Substitutions in a minibinder against ComJ

A tryptophan, its broad indole ring set in a loop, is the most distinctive residue of this site on competence protein J (ComJ) from Bacillales. The site also holds two adjacent histidines, small hydrophobic side chains and several acidic ones. The binder is a helical protein of 76 residues.

Target sequence: MDSTPVTQEVDMILSHHQLQVRSRDFNEDFCQWGDINVAQGVILHPGYITLDPLLEDTFGACVKLSLRDQFQEDGLAQRRLVVPFEVMERDRLEVLSVQKSFPIELPLENGNYALYFEIAVDKEVYCRLTFVATEERIQPKFLMNDDWGAIEDQLIVEGYR

Starting binder: RTEIEVLVEEALETARENKEIVKEDEEADEEIQIIIEELEEIEEEAGEPNFELEQIAHLILQSSAILLKQSQGDNQ

Folding the sequences together gives this model.
């Protein structure tokens, strides 16, 4: 491990099954939940991703963001997935709950990333969002079997479905 | 009327329709009622220009669609 990753932690109040990461302005067309989107817990659009944090009610959680050369799995993760994420407008780079947005202060550049999302528990629930720069757009998929129906290597359906 | 007021009125109409559809599912019914109350609070504020309220209202409305689909078992 030859470098120290850049990290950011955000204490968020998560609600309404929606944790968003975006690099562009709000667009209601990117926030539509179809049957497949609900079943997989993901809405995936270029530079605009919505993730279901899989808890029933409003709750506080630490959301841990990092920029790394290589993804490092969290051994406490109960869900893990990877999606392509495009940084389109650095000034619009945010992580948000329904109620509030937070600028992502990681030194991301415009371009393609793999965004790894993990839901984990260590006494309390936390989420990890790991960005790894890529040359090409990666294929979205689940990275582990879980109790919400995901199967390792199962593809995530893109767009409103 | 403002764009936010129109959005919130349409969101309330939709949430109330979804609540009626799931009324026999007590948990979903109660959760959608909370969503309606949140939208009513936003409606009270809609007379002031606030782009964030438009975003918040839309995302809250989408929560009622999630609950409807989960209640009907369409997620397979």
């Amino acid at each position: 491990m030859d470098s120290t990753p850049v990290t950011q932690e955000v204490d968020m109040i998560l609600s309404h099954h929606q944790l968003q990461v975006r690099s562009r302005d709000f667009n209601e067309d990117f926030c539509q939940w179809g049957d497949i989107n609900v079943a997989q817990g993901v809405i995936l659009h270029p530079g605009y991703i919505t993730l279901d944090p899989l808890l029933e009610d409003t709750f506080g959680a630490c959301v841990k963001l990092s920029l790394r050369d290589q993804f490092q799995e969290d051994g406490l993760a109960q869900r893990r997935l990877v999606v392509p994420f495009e940084v389109m407008e650095r000034d619009r780079l945010e992580v948000l709950s329904v109620q509030k947005s937070f600028p992502i202060e990681l030194p991301l550049e415009n371009g393609n990333y793999a965004l790894y999302f993990e839901i984990a528990v260590d006494k309390e629930v936390y989420c990890r969002l790991t960005f790894v720069a890529t040359e090409e757009r990666i294929q979205p998929k689940f990275l582990m079997n879980d109790d919400w129906g995901a199967i390792e290597d199962q593809l995530i359906v893109e767009g409103y479905r | 009327r403002t764009e936010i007021e129109v959005l919130v009125e349409e969101a309330l109409e939709t949430a109330r329709e979804n609540k009626e559809i799931v009324k026999e599912d007590e948990e979903a019914d109660e959760e959608i009622q909370i969503i309606i109350e949140e939208l009513e609070e936003i409606e009270e504020e809609a007379g002031e220009p606030n782009f964030e309220l438009e975003q918040i209202a839309h995302l809250i409305l989408q929560s009622s669609a999630i609950l409807l689909k989960q209640s009907q078992g369409d997620n397979q």

At the start, binder helix 3 makes most of the contacts, running from target Arg22 and Phe26, past Val98, His16 and the tryptophan, Trp33, to Asp35 and Val38. Helix 2 adds a hydrogen bond to target His16. Each step is compared with the baseline, the best design so far. All structures and outcomes here are computed predictions, and none has been measured.

Step 1. What does Gln55→Glu do in binder helix 3?

Prediction: The variant scores level with the baseline and is not kept. A hydrogen bond to target Arg22 becomes a salt bridge and contact with target Phe26 persists, while binder Ile56 loses its packing against target Val98. A charge pair need not beat a neutral hydrogen bond, perhaps because charges cost more to take out of water.

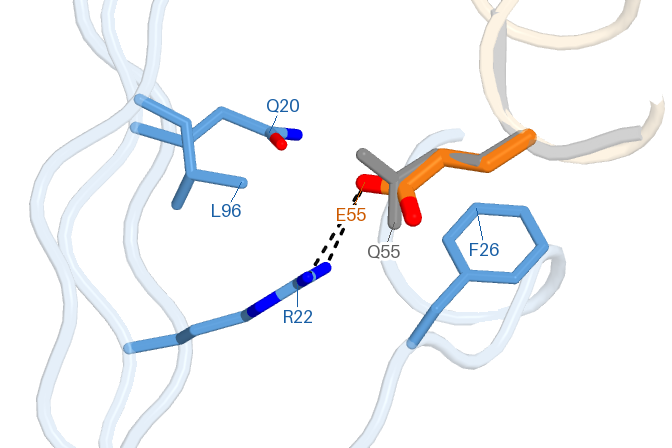
Gln55→Glu beside target Gln20, Arg22, Phe26 and Leu96, with the old side chain gray, the new one orange and target residues blue. These views use one predicted model apiece and draw its polar contacts as dashes; some don't hold up in repeat predictions, and the text doesn't count them.

Step 2. How does Ile35→Leu in binder helix 2 fare?

Prediction: The score is about the same, so Ile35 stays. Isoleucine only grazes target His16, and the leucine cannot be placed reliably, leaving little to interpret.

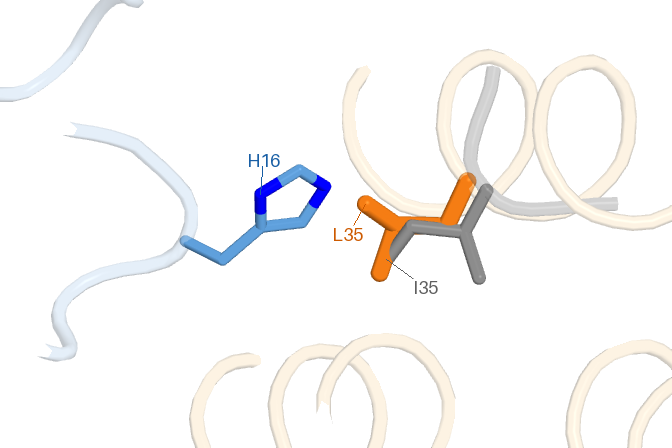
Ile35→Leu near target His16.

Step 3. What follows from Glu31→Arg in binder helix 2?

Prediction: The modelled interaction gets stronger, and Arg31 joins the baseline. Glutamate has no steady partner on the target, whereas arginine forms a salt bridge with target Asp57. A long, positive side chain seems well suited to this acidic target loop, which also carries Glu56.

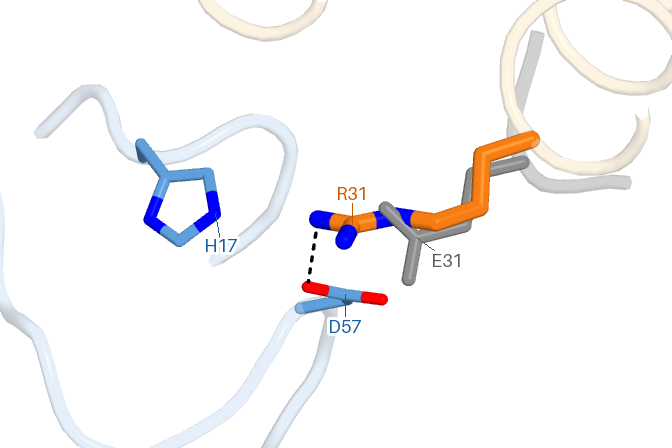
Glu31→Arg with target His17 and Asp57.

Step 4. What about Arg31→Ile at the same position?

Prediction: This design is predicted to bind more weakly, so Arg31 remains. Isoleucine's placement is uncertain, but it cannot form the salt bridge to target Asp57, which probably explains the loss.

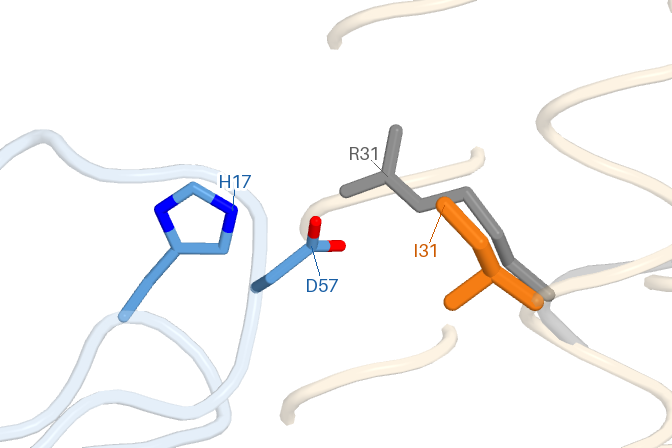
Arg31→Ile with target His17 and Asp57.

Step 5. How does the design respond to Gln62→Met in binder helix 3?

Prediction: The modelled interface holds steady, and Gln62 is retained. Methionine gives up hydrogen bonds to target Gln32 and the Trp33 backbone but still lies against target Cys31, Gln32 and Trp33. Its similar reach and more hydrophobic surface may compensate.

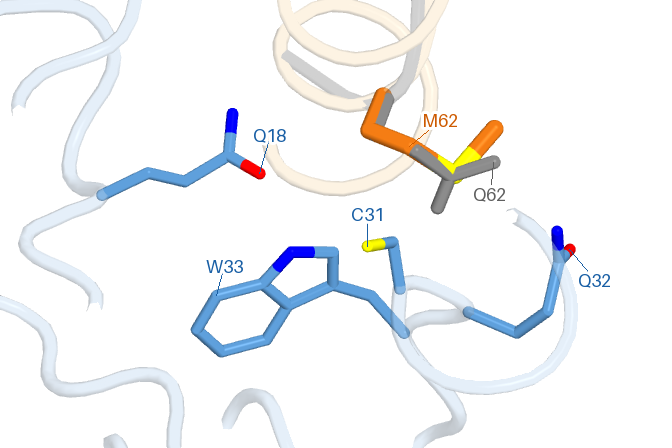
Gln62→Met among target Gln18, Cys31, Gln32 and Trp33.

Step 6. What is the effect of Ile56→Glu in binder helix 3?

Prediction: The score hardly moves, and the baseline stands. Isoleucine rests against target Val98 and Gln99, which glutamate only brushes. That packing apparently contributes little.

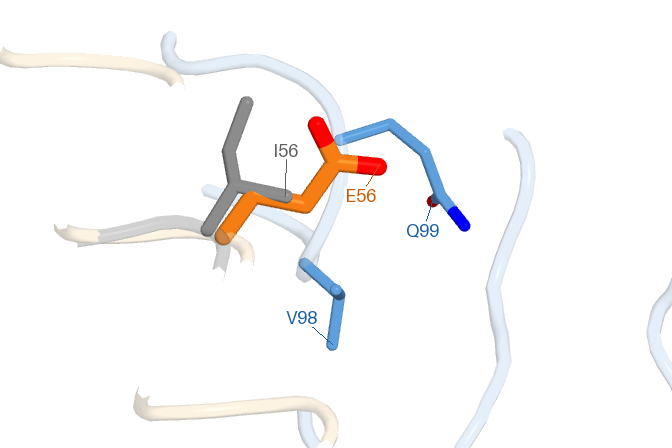
Ile56→Glu beside target Val98 and Gln99.

Step 7. What happens with Asp74→Val in the binder's C-terminal loop?

Prediction: The variant is predicted to bind more tightly and becomes the baseline. Aspartate makes no lasting contact, while valine settles against target Asp35, Val38 and Ala39. The gain plausibly comes from covering a small hydrophobic patch and removing a negative charge near target Asp35.

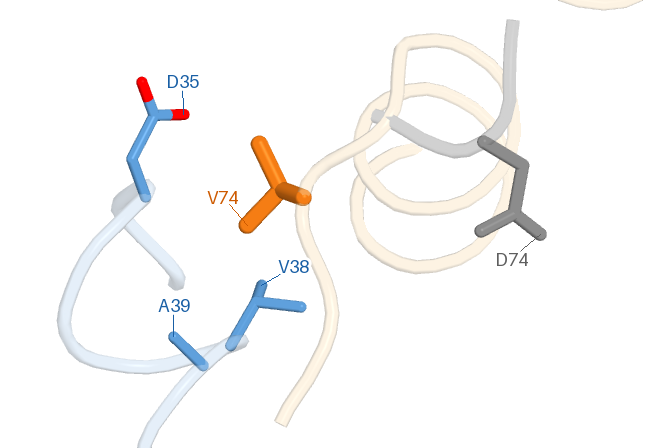
Asp74→Val with target Asp35, Val38 and Ala39, the old binder laid onto the new pose.

Step 8. Where does Asp29→Ala in binder helix 2 leave the design?

Prediction: It ties with the baseline and is not adopted. Neither side chain engages the target consistently.

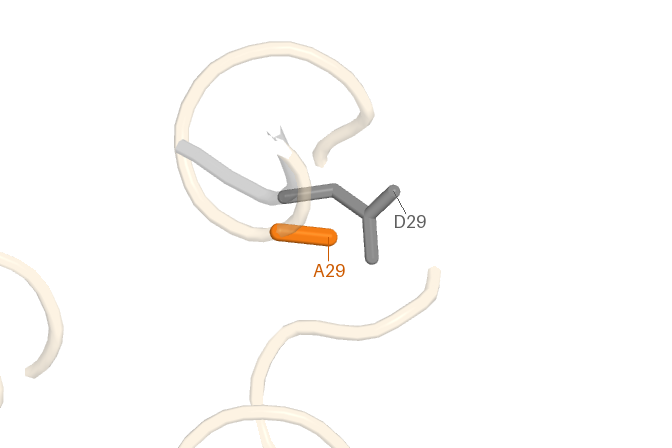
Asp29→Ala, with no target residue close enough to draw.

Step 9. What does Glu38→Asn do in binder helix 2?

Prediction: The modelled interface deteriorates, so Glu38 stays. Glutamate hydrogen bonds to target His16, which asparagine scarcely reaches, probably because it is one carbon shorter. A hydrogen bond from binder His58 to target Glu28 also disappears.

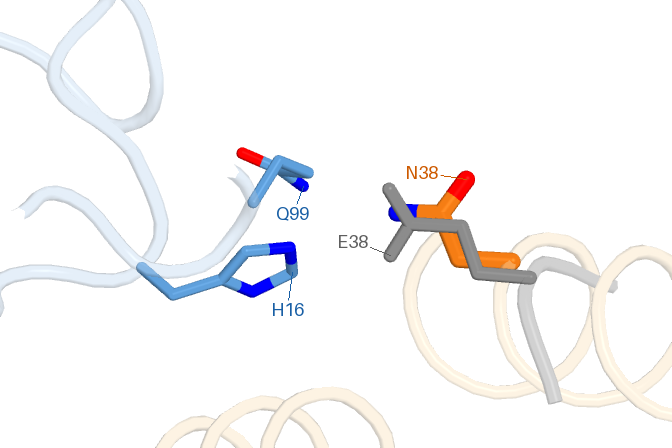
Glu38→Asn near target His16 and Gln99.

Step 10. How does Ala65→Val in binder helix 3 compare?

Prediction: It is superior by the score, and Val65 is carried forward. Alanine has no steady target contact, and valine just brushes target Trp33. Elsewhere, binder His58 gains a hydrogen bond to the backbone of target Cys31, while binder Ile56 loses packing against target Gln99. These small shifts do not clearly explain the gain.

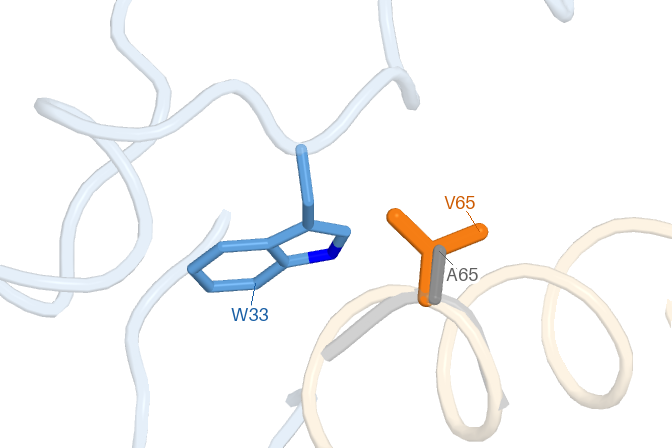
Ala65→Val beside target Trp33.

Step 11. What comes of Gln76→Lys at the binder's C-terminus?

Prediction: The modelled interaction is essentially unchanged, and Gln76 remains. Glutamine lies against target Ala39 and Trp148, while lysine finds no regular partner. Such contacts may be worth little at a chain end, which is often mobile.

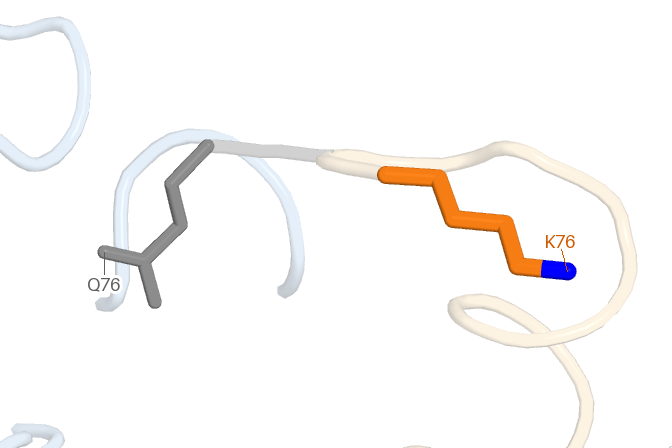
Gln76→Lys, the old binder laid onto the new pose, with no target residue close enough to draw.

Step 12. What follows from Val65→Arg in binder helix 3?

Prediction: The variant scores below the baseline and is dropped. Arginine trades a light touch on target Trp33 for a hydrogen bond to target Gln32. However, binder His58 loses its bond to the target Cys31 backbone, and binder Val74 comes away from target Val38 and Ala39. Accommodating the long side chain seems to cost more than its new bond returns.

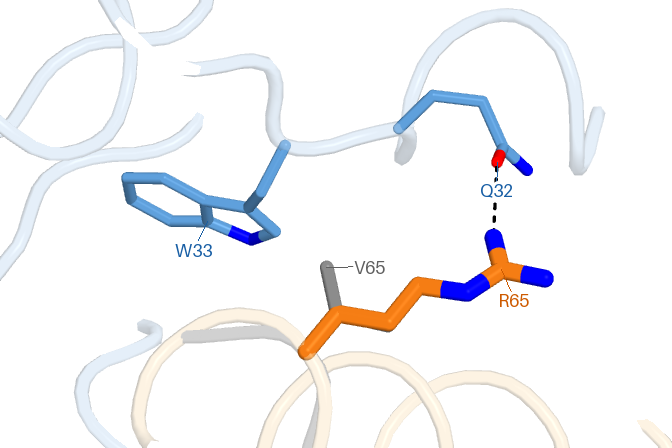
Val65→Arg with target Gln32 and Trp33.

Step 13. How does Ile56→Phe/Gln76→Tyr fare, in binder helix 3 and at the C-terminus?

Prediction: The modelled interaction gets weaker, and neither substitution is kept. Phenylalanine presses against target Val98 and Gln99, which isoleucine now only grazes. Tyrosine keeps glutamine's contact with target Trp148 but loses target Ala39. Because both rings arrive together, the loss cannot be assigned to either.

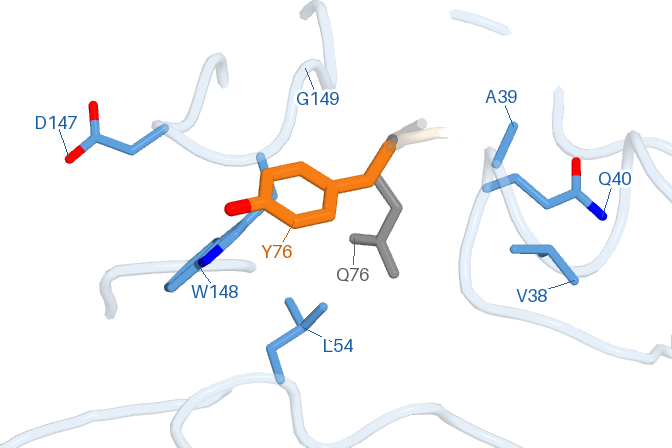
Gln76→Tyr with target Val38, Ala39, Trp148 and nearby residues.

Step 14. What does Asp29→Ala in binder helix 2 do on the present baseline?

Prediction: The two designs score alike, so Asp29 stays. The position still lacks a steady target contact. Binder Gln76 gains a hydrogen bond to the target Val38 backbone and binder Arg31 loses packing against target Asp57, with no evident net effect.

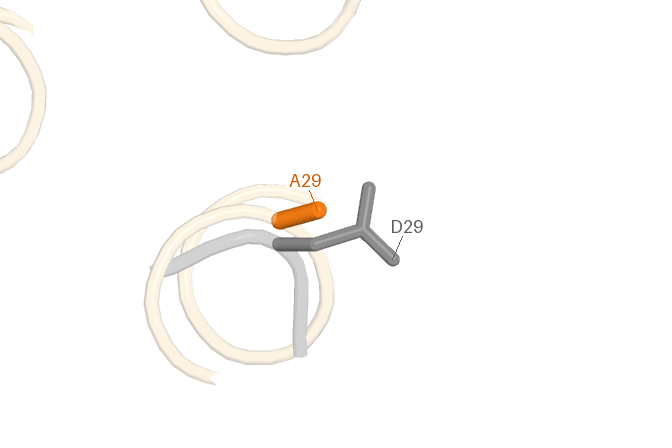
Asp29→Ala, with no target residue within drawing distance.

Step 15. What is the effect of Asn75→Leu in the binder's C-terminal loop?

Prediction: Expected binding is much the same, and Asn75 is retained. Asparagine skims target Ala39, whereas leucine covers both it and target Val38. Binder Val74 loses its own contact with that valine, so the neighbours may be competing for one small patch.

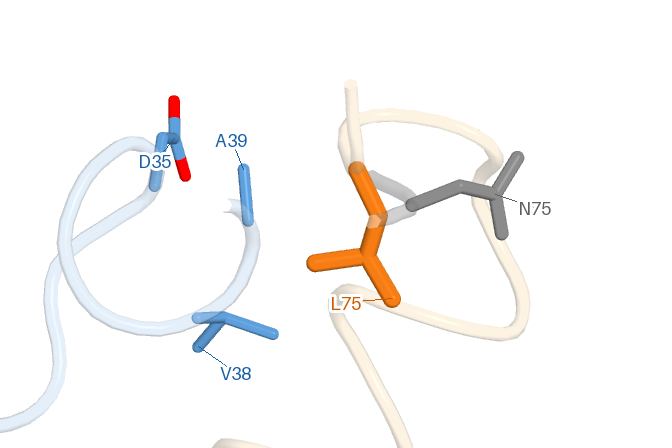
Asn75→Leu beside target Asp35, Val38 and Ala39.

Step 16. What happens with Ile35→Leu/Lys69→Arg, in binder helices 2 and 3?

Prediction: The pair scores on a par with the baseline and is set aside. Either residue at binder position 35 only grazes target His16. Arginine keeps lysine's salt bridge to target Asp35 and its contacts with target Gly34 and Val38, adding further packing and a hydrogen bond to the target Trp33 backbone. Binder Val65 also closes on that tryptophan. Possibly offsetting this, binder Ser63 loses its hydrogen bond to target His16, and binder Arg31 its packing against target Asp57.

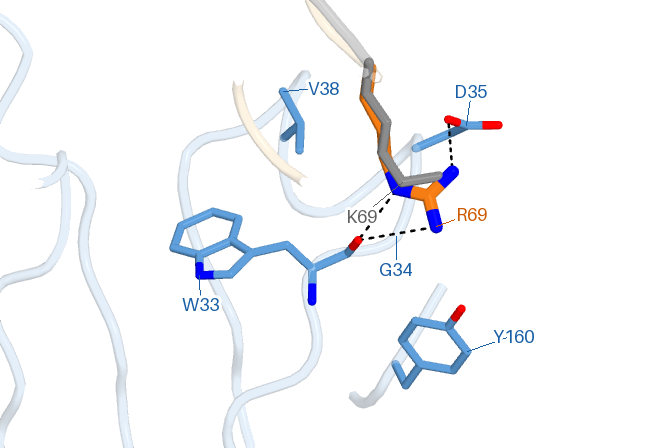
Lys69→Arg with target Trp33, Gly34, Asp35, Val38 and Tyr160.

Step 17. How does Gln62→Leu in binder helix 3 compare?

Prediction: It is inferior by the score, and Gln62 stays. Leucine touches target Cys31 but loses both packing and hydrogen bonds with target Gln32 and Trp33. Binder His58 also loses hydrogen bonds to target Cys31 and Gln32, although binder Ile56 and Gln76 gain contacts. Since methionine is tolerated without glutamine's hydrogen bonds, leucine's shorter, branched shape is the likelier cause.

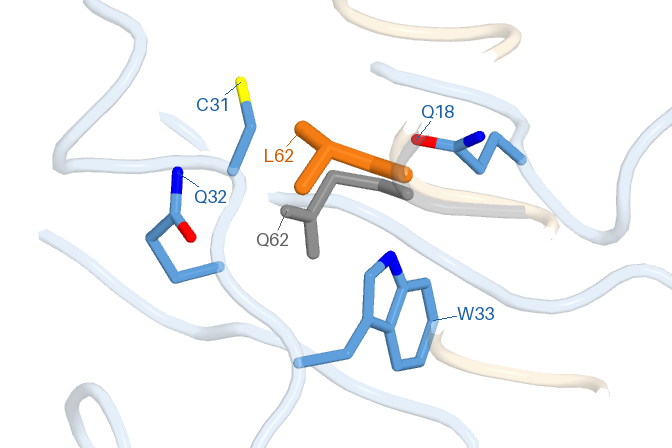
Gln62→Leu among target Gln18, Cys31, Gln32 and Trp33.

Step 18. What comes of Ile4→Leu/Ile60→Leu, in binder helices 1 and 3?

Prediction: The modelled interface improves greatly, and both substitutions enter the baseline. Position 4 has no steady target contact before or after, and position 60 meets target His16 and Val98 with either side chain. The differences lie elsewhere: binder Ile35, Ile56 and Ile66 gain packing against target His16, Gln99 and Gln18, respectively. Binder Ile66 leaves target Val38, and binder His58 loses its bond to the target Cys31 backbone. Moving a side-chain branch point may let the helices seat differently, but neither substitution can be credited alone.

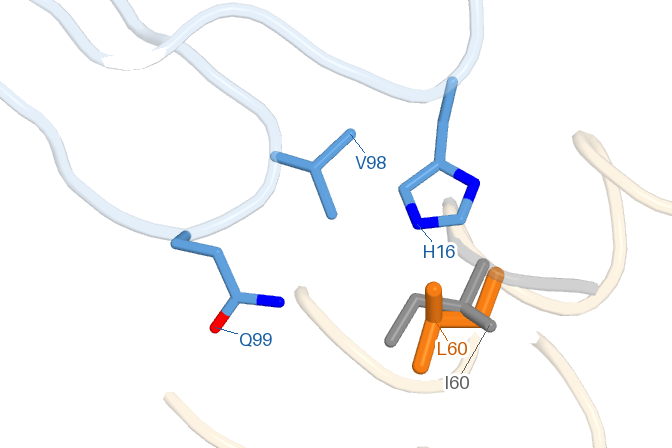
Ile60→Leu with target His16, Val98 and Gln99.

Step 19. What does Gln76→Arg do at the binder's C-terminus?

Prediction: The score shows no real change, and Gln76 remains. Glutamine now only skims target Ala39, Trp148 and Gly149, and arginine holds no steady contact. Binder Ile66 regains target Val38 without apparent benefit.

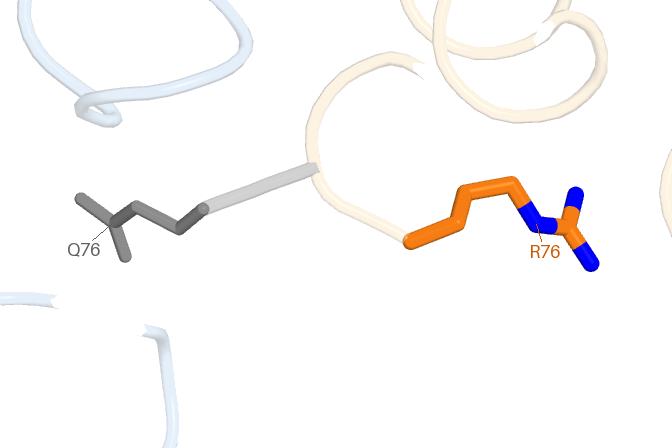
Gln76→Arg, the old binder laid onto the new pose, with no target residue near enough to show.

The best design comes from step 18 and carries Ile4→Leu/Glu31→Arg/Ile60→Leu/Ala65→Val/Asp74→Val. It scores far above the start, and its interface is predicted with confidence.

Final binder: RTELEVLVEEALETARENKEIVKEDEEADERIQIIIEELEEIEEEAGEPNFELEQIAHLLLQSSVILLKQSQGVNQ

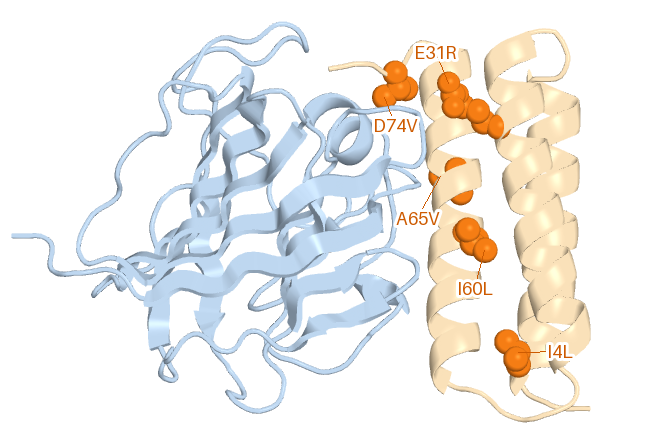
The final complex, with the target pale blue, the binder pale orange and side chains that differ from the start as orange spheres.

The predictions favor a binder whose helix 3 combines hydrophobic packing with well-placed polar groups. Binder Leu59 and Leu60 cover target Val98 and its surroundings, Ile66 meets target Trp33, and His58 lies against target Phe26. Binder Ser63 hydrogen bonds to target His16, and Lys69 pairs with target Asp35. Binder position 62 suits a long, unbranched side chain, glutamine or methionine, while position 55 accepts glutamine or glutamate opposite target Arg22. Valine is preferred at 65, and leucine at 60 is supported only together with leucine at 4.

Around that helix, the predictions favor arginine at binder position 31 for target Asp57, glutamate at 38 to reach target His16, and valine at 74 for the patch at target Val38 and Ala39. They give no reward for extra contacts at binder position 75 or a positive charge at 76. They disfavor isoleucine or glutamate at 31, asparagine at 38, leucine at 62, arginine at 65, and phenylalanine at 56 combined with tyrosine at 76.